Student: The target is a guanylate cyclase domain-containing protein from Pseudonocardiaceae.

Target sequence: MISKEQPCYRNVFGVDVESSTKLNNSAKARMRNAMYDLVTTAFARSDITPDDHDPFLDRGDGLFALLRPIDRVPKTLLLQSVVPTLARLIDEHNACHPADRLRFRAVLHAGEVHYDTRAPFGETLDIASRLLDSPVTKRALRSITAPLVLAVSEDIYQSTVRHNYDGIDPLNFTTFMTKRNSTTWDSGWLYVPTHARPAFIEGDFASQPSVTS

Starting minibinder: MRLDARFSESGNAARVVFYDDDGKVIATVYVYFDKDGDDMYFVVEKKGDYLSKSELVRYALRLVEERR

Backbone model:
Amino acid sequence: MISKEQPCYRNVFGVDVESSTKLNNSAKARMRNAMYDLVTTAFARSDITPDDHDPFLDRGDGLFALLRPIDRVPKTLLLQSVVPTLARLIDEHNACHPADRLRFRAVLHAGEVHYDTRAPFGETLDIASRLLDSPVTKRALRSITAPLVLAVSEDIYQSTVRHNYDGIDPLNFTTFMTKRNSTTWDSGWLYVPTHARPAFIEGDFASQPSVTS
Amino acid sequence: MRLDARFSESGNAARVVFYDDDGKVIATVYVYFDKDGDDMYFVVEKKGDYLSKSELVRYALRLVEERR
Repeated sequence: MISKEQPCYRNVFGVDVESSTKLNNSAKARMRNAMYDLVTTAFARSDITPDDHDPFLDRGDGLFALLRPIDRVPKTLLLQSVVPTLARLIDEHNACHPADRLRFRAVLHAGEVHYDTRAPFGETLDIASRLLDSPVTKRALRSITAPLVLAVSEDIYQSTVRHNYDGIDPLNFTTFMTKRNSTTWDSGWLYVPTHARPAFIEGDFASQPSVTS
Repeated sequence: MRLDARFSESGNAARVVFYDDDGKVIATVYVYFDKDGDDMYFVVEKKGDYLSKSELVRYALRLVEERR
């Protein structure tokens, strides 16, 4: 890793595989191979080459792709092509490998990334990590049959989704807030490429009397 | 504005529905409590711009904390 004196702007795409901590080491190795192959293939089918991003950052049971902010690879391409393609590729993988099924949480964010001689770092990556690891994102994936849920940051929503670019419909995004500590709030948006909405209502609201205010 | 809340059987979640003065739904906020009880998260479905996401969450939080 080459240290850089100034931060570099990156579009951040990340994934983590659901329930990977329950796998033995042999299954983890197969899962990790499949995860990298699926993301690489989704990028290739979206005409994203290795020159368009940093080498993937390994997260163990996940990865970050830090894409260079070039006109040929806009943020909208990630939403319009990469995410739906990845979801379809995961479905195909699961059909072919029923013993090694995969389900992904994904995140899209952007901002300045800092580099030392070891790794990229900084608040942009911290935000992406919190969205990816958020209880709301995990619950959303558990509540659907589709193989992928995407969390996008408020910045991504405001700069892309709310503008209703072709194939990116704001009505298919659900917003959330979480209180991280007594003074800090996080916010984001959830999207499922099949346009299914996460089922937050059903298993949580058995018959109870209403409370009216 | 009127709020109507329903708690899950386990008590770990709530649904808060917001109505305008004409009885039309203007938002729904789903509130979830983590296992530690210190943190909450909120899923917001709003219609139009009557209240911001932050205002809706603040109202829902107050109602839920009064009940818990």

Tutor: All structures and binding outcomes here are computed predictions, not measurements.

Student: What does A5→I/S8→D do to the starting binder?

Tutor: Predicted affinity is higher, so this mutant becomes the baseline. I5 rests against target V211, where alanine makes a backbone hydrogen bond. Loop residue D8 stays against target F205 but drops serine's hydrogen bonds to D204 and Q208. Binder R6, D39 and L61 gain contacts, which may outweigh those losses.

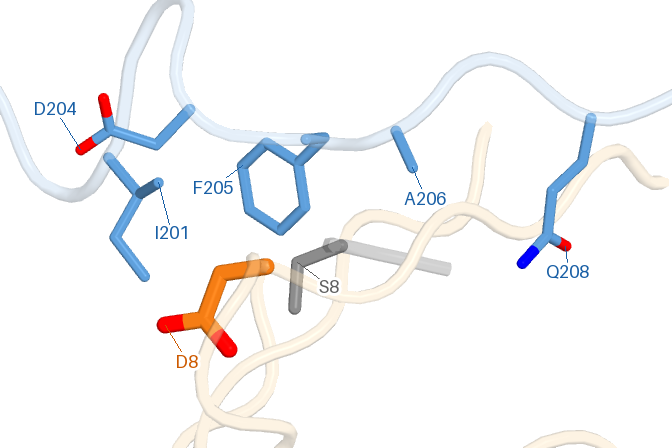
S8→D near target D204, F205 and Q208, with the old side chain gray, the new one orange and target residues blue. The close-ups each come from a single predicted structure, whose polar contacts are dashed; the text counts only contacts that most of the models share.

Student: What about K53→H/S54→V in the helix?

Tutor: It is predicted to bind much more weakly. K53 forms a salt bridge with target E154 and hydrogen bonds to T175 and S187; histidine trades these for contact with W189. Position 54 only grazes the target either way. Histidine, shorter and mostly neutral, probably cannot fill lysine's role.

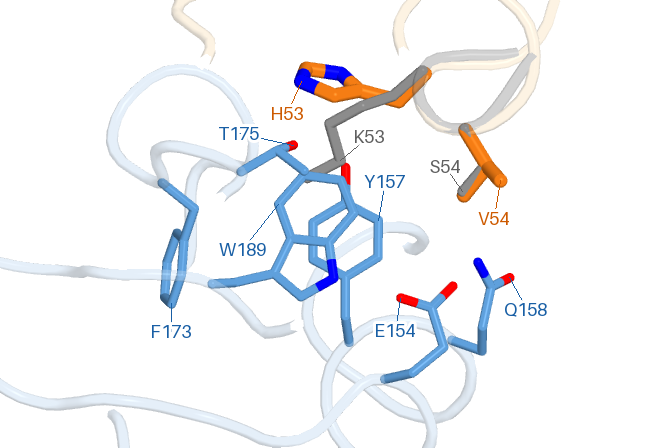
K53→H/S54→V near target E154, T175 and W189, with the old binder laid onto the new pose.

Student: And D4→T/V43→W/K53→W?

Tutor: This mutant underperforms badly in silico, and no reliable bound arrangement emerges. Tryptophan cannot keep the salt bridge to target E154, and may be too bulky where V43 meets target F200, but there are no new contacts to confirm this.

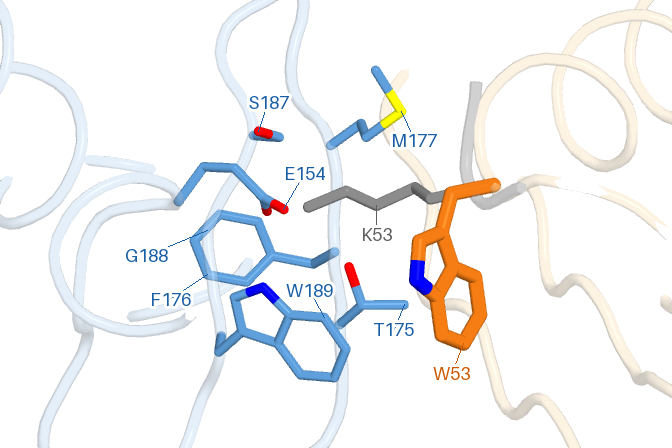
K53→W beside target E154, T175 and M177.

Student: How does D8→R/L61→N fare?

Tutor: Predicted affinity is lower. R8 still touches target F205 but brings positive charge near R139, suggesting repulsion. In the binder's helix, polar N61 gives up most of leucine's packing against target K179 and W185.

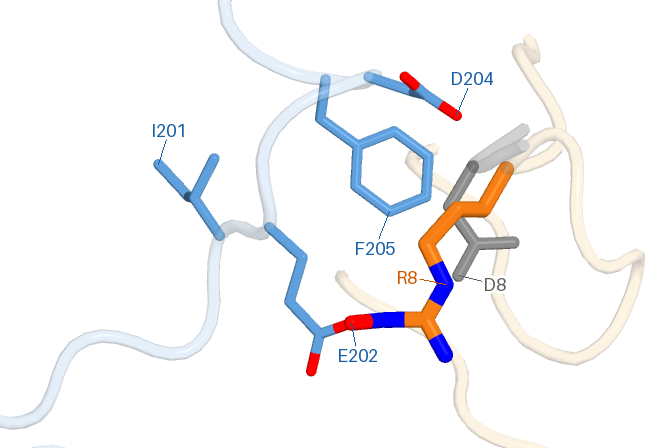
D8→R near target I201, D204 and F205.

Student: What happens with F42→V/L61→F?

Tutor: Predicted affinity is far lower. Position 42, in the fourth strand, keeps its backbone bond to target M177, but valine lies against M177 instead of reaching W185. F61 touches target W185 and loses K179, while binder R6 and D39 lose hydrogen bonds. A ring at 61 apparently cannot replace one at 42.

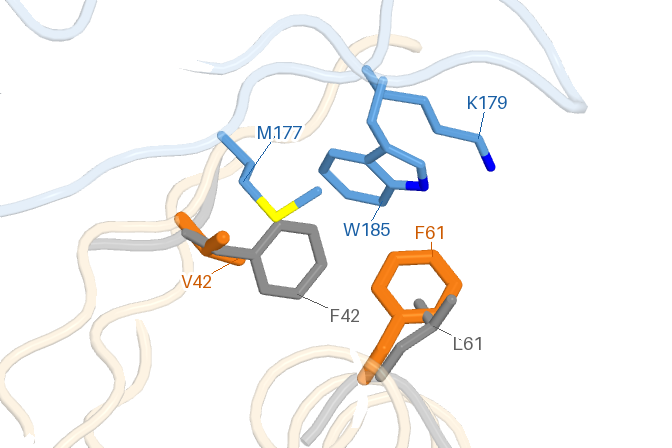
F42→V/L61→F with target M177, K179 and W185.

Student: And D39→Q/V44→Q, both in that strand?

Tutor: The mutant is predicted to bind far more weakly. Q39 exchanges contacts with target R180 and N181 for a bond to T178. Q44 loses valine's packing and backbone bond with target T175. The backbone bonds to target M177 and K179 disappear too, suggesting that the strand pairing comes apart.

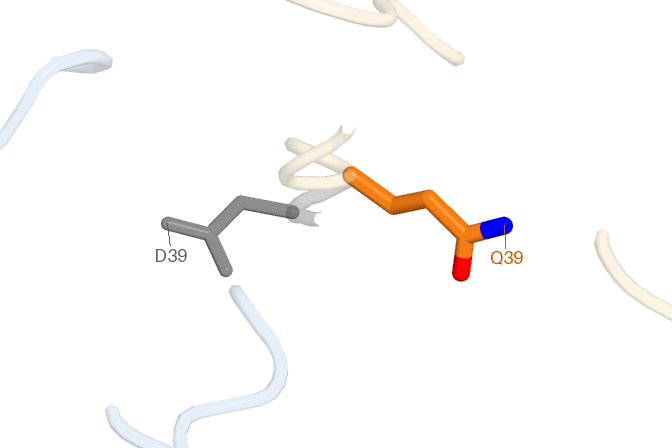
D39→Q, with the old binder laid onto the new pose.

Student: What comes of F33→I/V44→I?

Tutor: It outperforms the baseline in silico and replaces it. I44 keeps valine's hold on target T175 and also reaches F176. Isoleucine retains the branched shape that suits strands while adding a carbon, a plausible benefit. Position 33 has no lasting target contact before or after, though it could contribute through the fold.

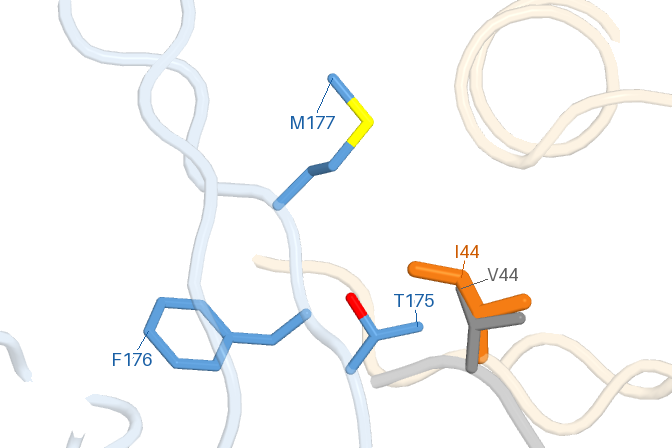
V44→I alongside target T175, F176 and M177.

Student: How about L61→F/L63→D?

Tutor: Predicted affinity is lower. F61 fails to keep leucine's contacts with target K179 and W185. D63, also in the helix, gains a hydrogen bond to target S213, which seems insufficient compensation.

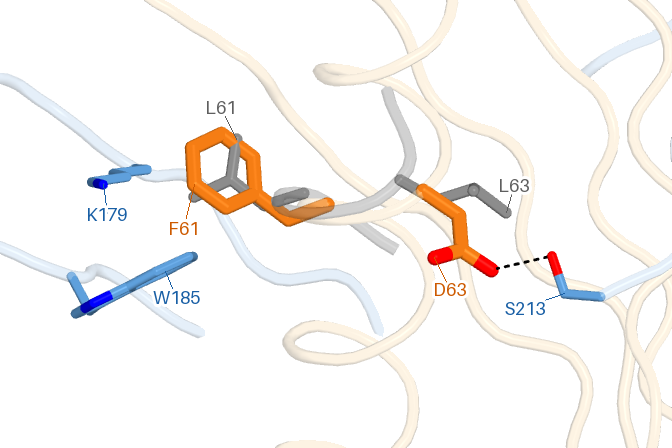
L61→F/L63→D with target K179, W185 and S213.

Student: And D4→E/E65→K/R67→N?

Tutor: That combination underperforms in silico. E4, in the first strand, loosens aspartate's contact with target S210, while helix positions 65 and 67 engage little either way. Binder L61 also loses its packing, so the cost may be partly indirect.

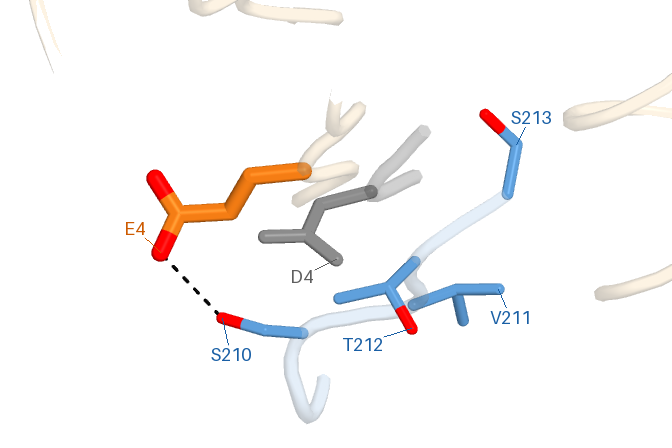
D4→E near target S210 and V211.

Student: What does F7→I/R15→K/K53→R do?

Tutor: It is predicted to bind more tightly and becomes the baseline. In the second strand, K15 exchanges arginine's contacts with target F205 for packing on I201 and a salt bridge with D204. R53 keeps the bridge to target E154 but loses the bond to S187, and I7 sheds a marginal contact. The added charge pair may help, though no mutation is tested alone.

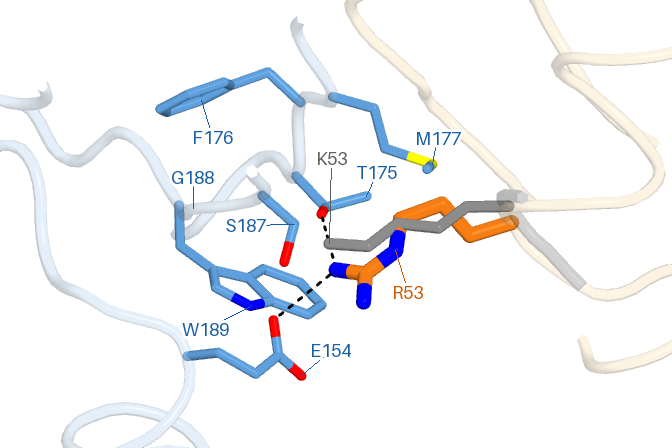
K53→R among target E154, T175, M177 and S187.

Student: What about D39→S/E45→F?

Tutor: Predicted affinity is lower. S39 touches target R180 but lacks aspartate's hydrogen bond to N181. F45 lies against target T174 and R197, where glutamate only skims T174. The binder shifts and its D38 loses a backbone bond to target N181, so gains at one end of the strand may cost the other.

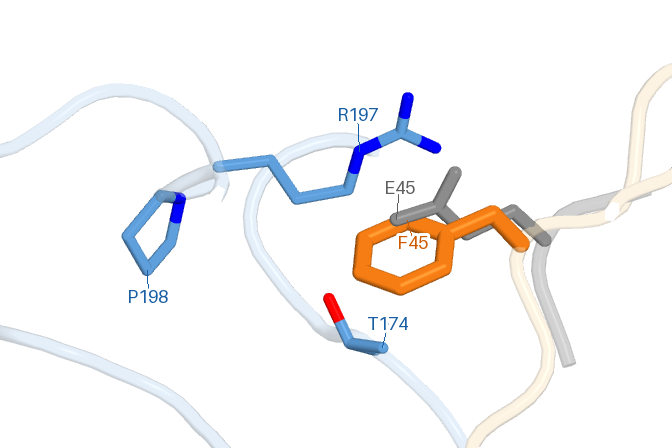
E45→F beside target T174, R197 and P198.

Student: And A13→I/D38→E/E45→Y?

Tutor: This one is predicted to bind more weakly. I13 gains target F205, and Y45 meets T174 and R197 while bonding to the backbone of P198 and F200. However, the pose moves, and E38 loses the loop's backbone bonds to target N181 and S182, which may matter more.

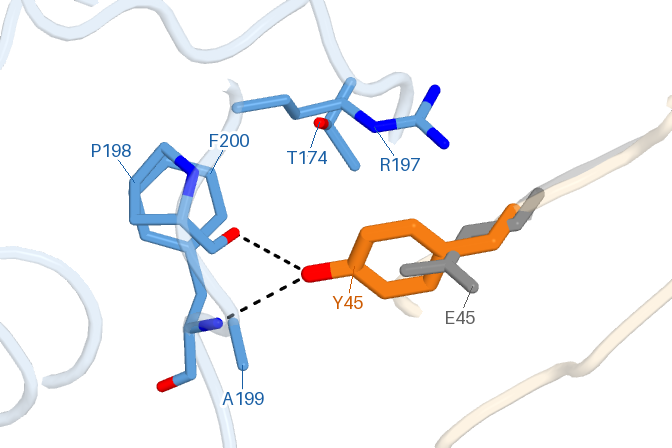
E45→Y with target T174, R197, P198 and F200.

Student: How does M40→F/I44→V/R53→K compare?

Tutor: It underperforms by a wide margin in silico. Backbone pairing survives at 40 and 44, but F40 loses methionine's packing on target K179, and V44 no longer reaches F176. K53 retains the bridge to target E154 and regains S187. Thinner side-chain packing along the strand is a plausible cause.

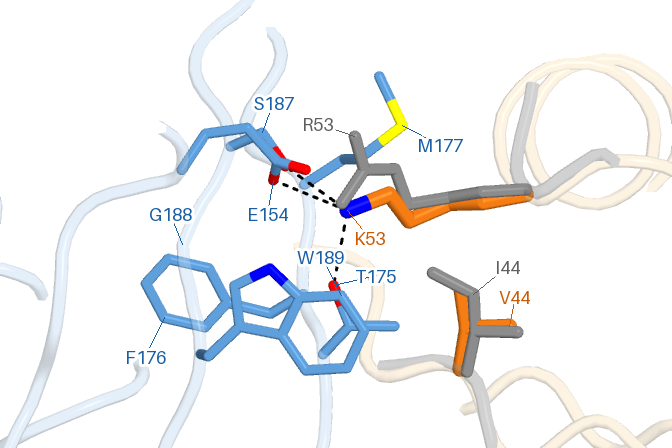
I44→V/R53→K near target E154, T175 and F176.

Student: What happens with R53→K/L61→E?

Tutor: Predicted affinity is lower. E61 forms a salt bridge with target K179, whereas L61 has no stable contact in this baseline, and K53 still pairs with target E154. Yet the binder shifts, losing D38's bond to target N181 and M40's packing on K179, perhaps outweighing the new bridge.

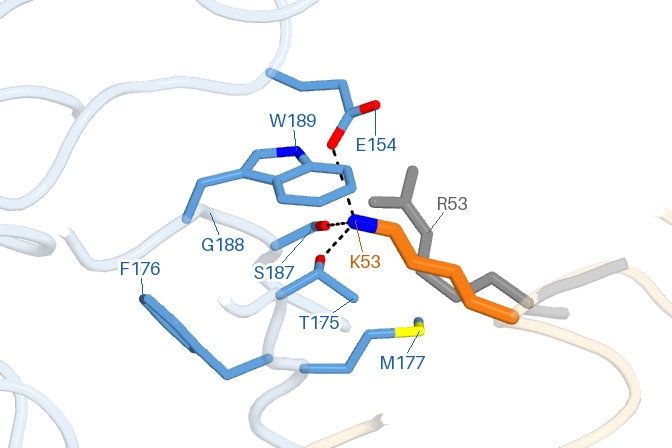
R53→K beside target E154, T175 and S187.

Student: And K15→R/Y32→F/R53→K?

Tutor: It is predicted to bind more weakly. R15 returns to target F205, giving up I201 and the D204 salt bridge. In the third strand, F32 gains target R139, F200 and I201, while K53 keeps its bridge. The pose shifts and binder D38 again loses target N181; the lost polar contacts may dominate.

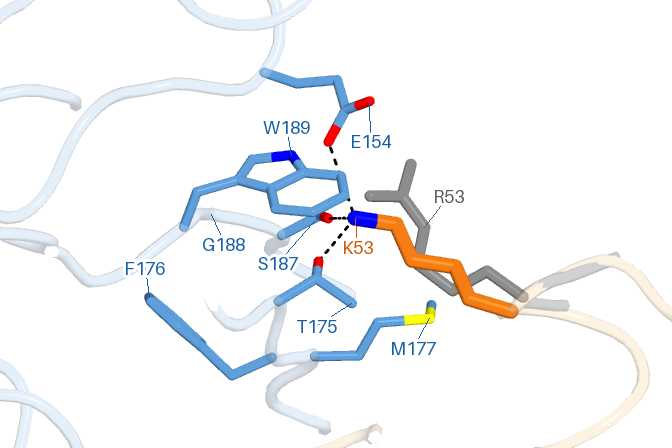
R53→K with target E154, M177 and S187.

Student: Which design comes out best, and what does this target want?

Tutor: The best carries A5→I/F7→I/S8→D/R15→K/F33→I/V44→I/K53→R, and its predicted affinity is far higher than the starting binder's.

Final sequence: MRLDIRIDESGNAAKVVFYDDDGKVIATVYVYIDKDGDDMYFVIEKKGDYLSRSELVRYALRLVEERR

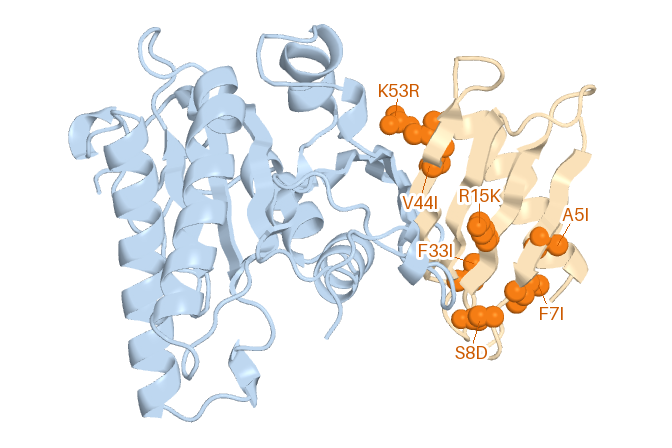
The final complex, with the target pale blue, the binder pale orange and side chains that differ from the start as orange spheres.

Tutor: The predictions favor a binder strand whose positions 40, 42 and 44 pair with the backbone of target K179, M177 and T175, with D38 and D39 holding the loop at target N181. That strand carries hydrophobic and aromatic side chains: methionine at 40, tyrosine at 41 against target P135 and V136, phenylalanine at 42 against W185, valine at 43 against F200, and isoleucine at 44 reaching F176.

They also favor a long, positive side chain at binder 53 facing target E154, with V57 covering target M177 and W185. Binder R6, K15 and Y30 combine packing on target I201 with salt bridges or a hydrogen bond to D204.

Because the mutations come in groups, individual preferences remain inferences. Still, the predictions argue against rings at 53, a small residue at 42, a polar one at 44, positive charge near target R139, and new contacts that come at the expense of the backbone bonds to the target's strand and loop.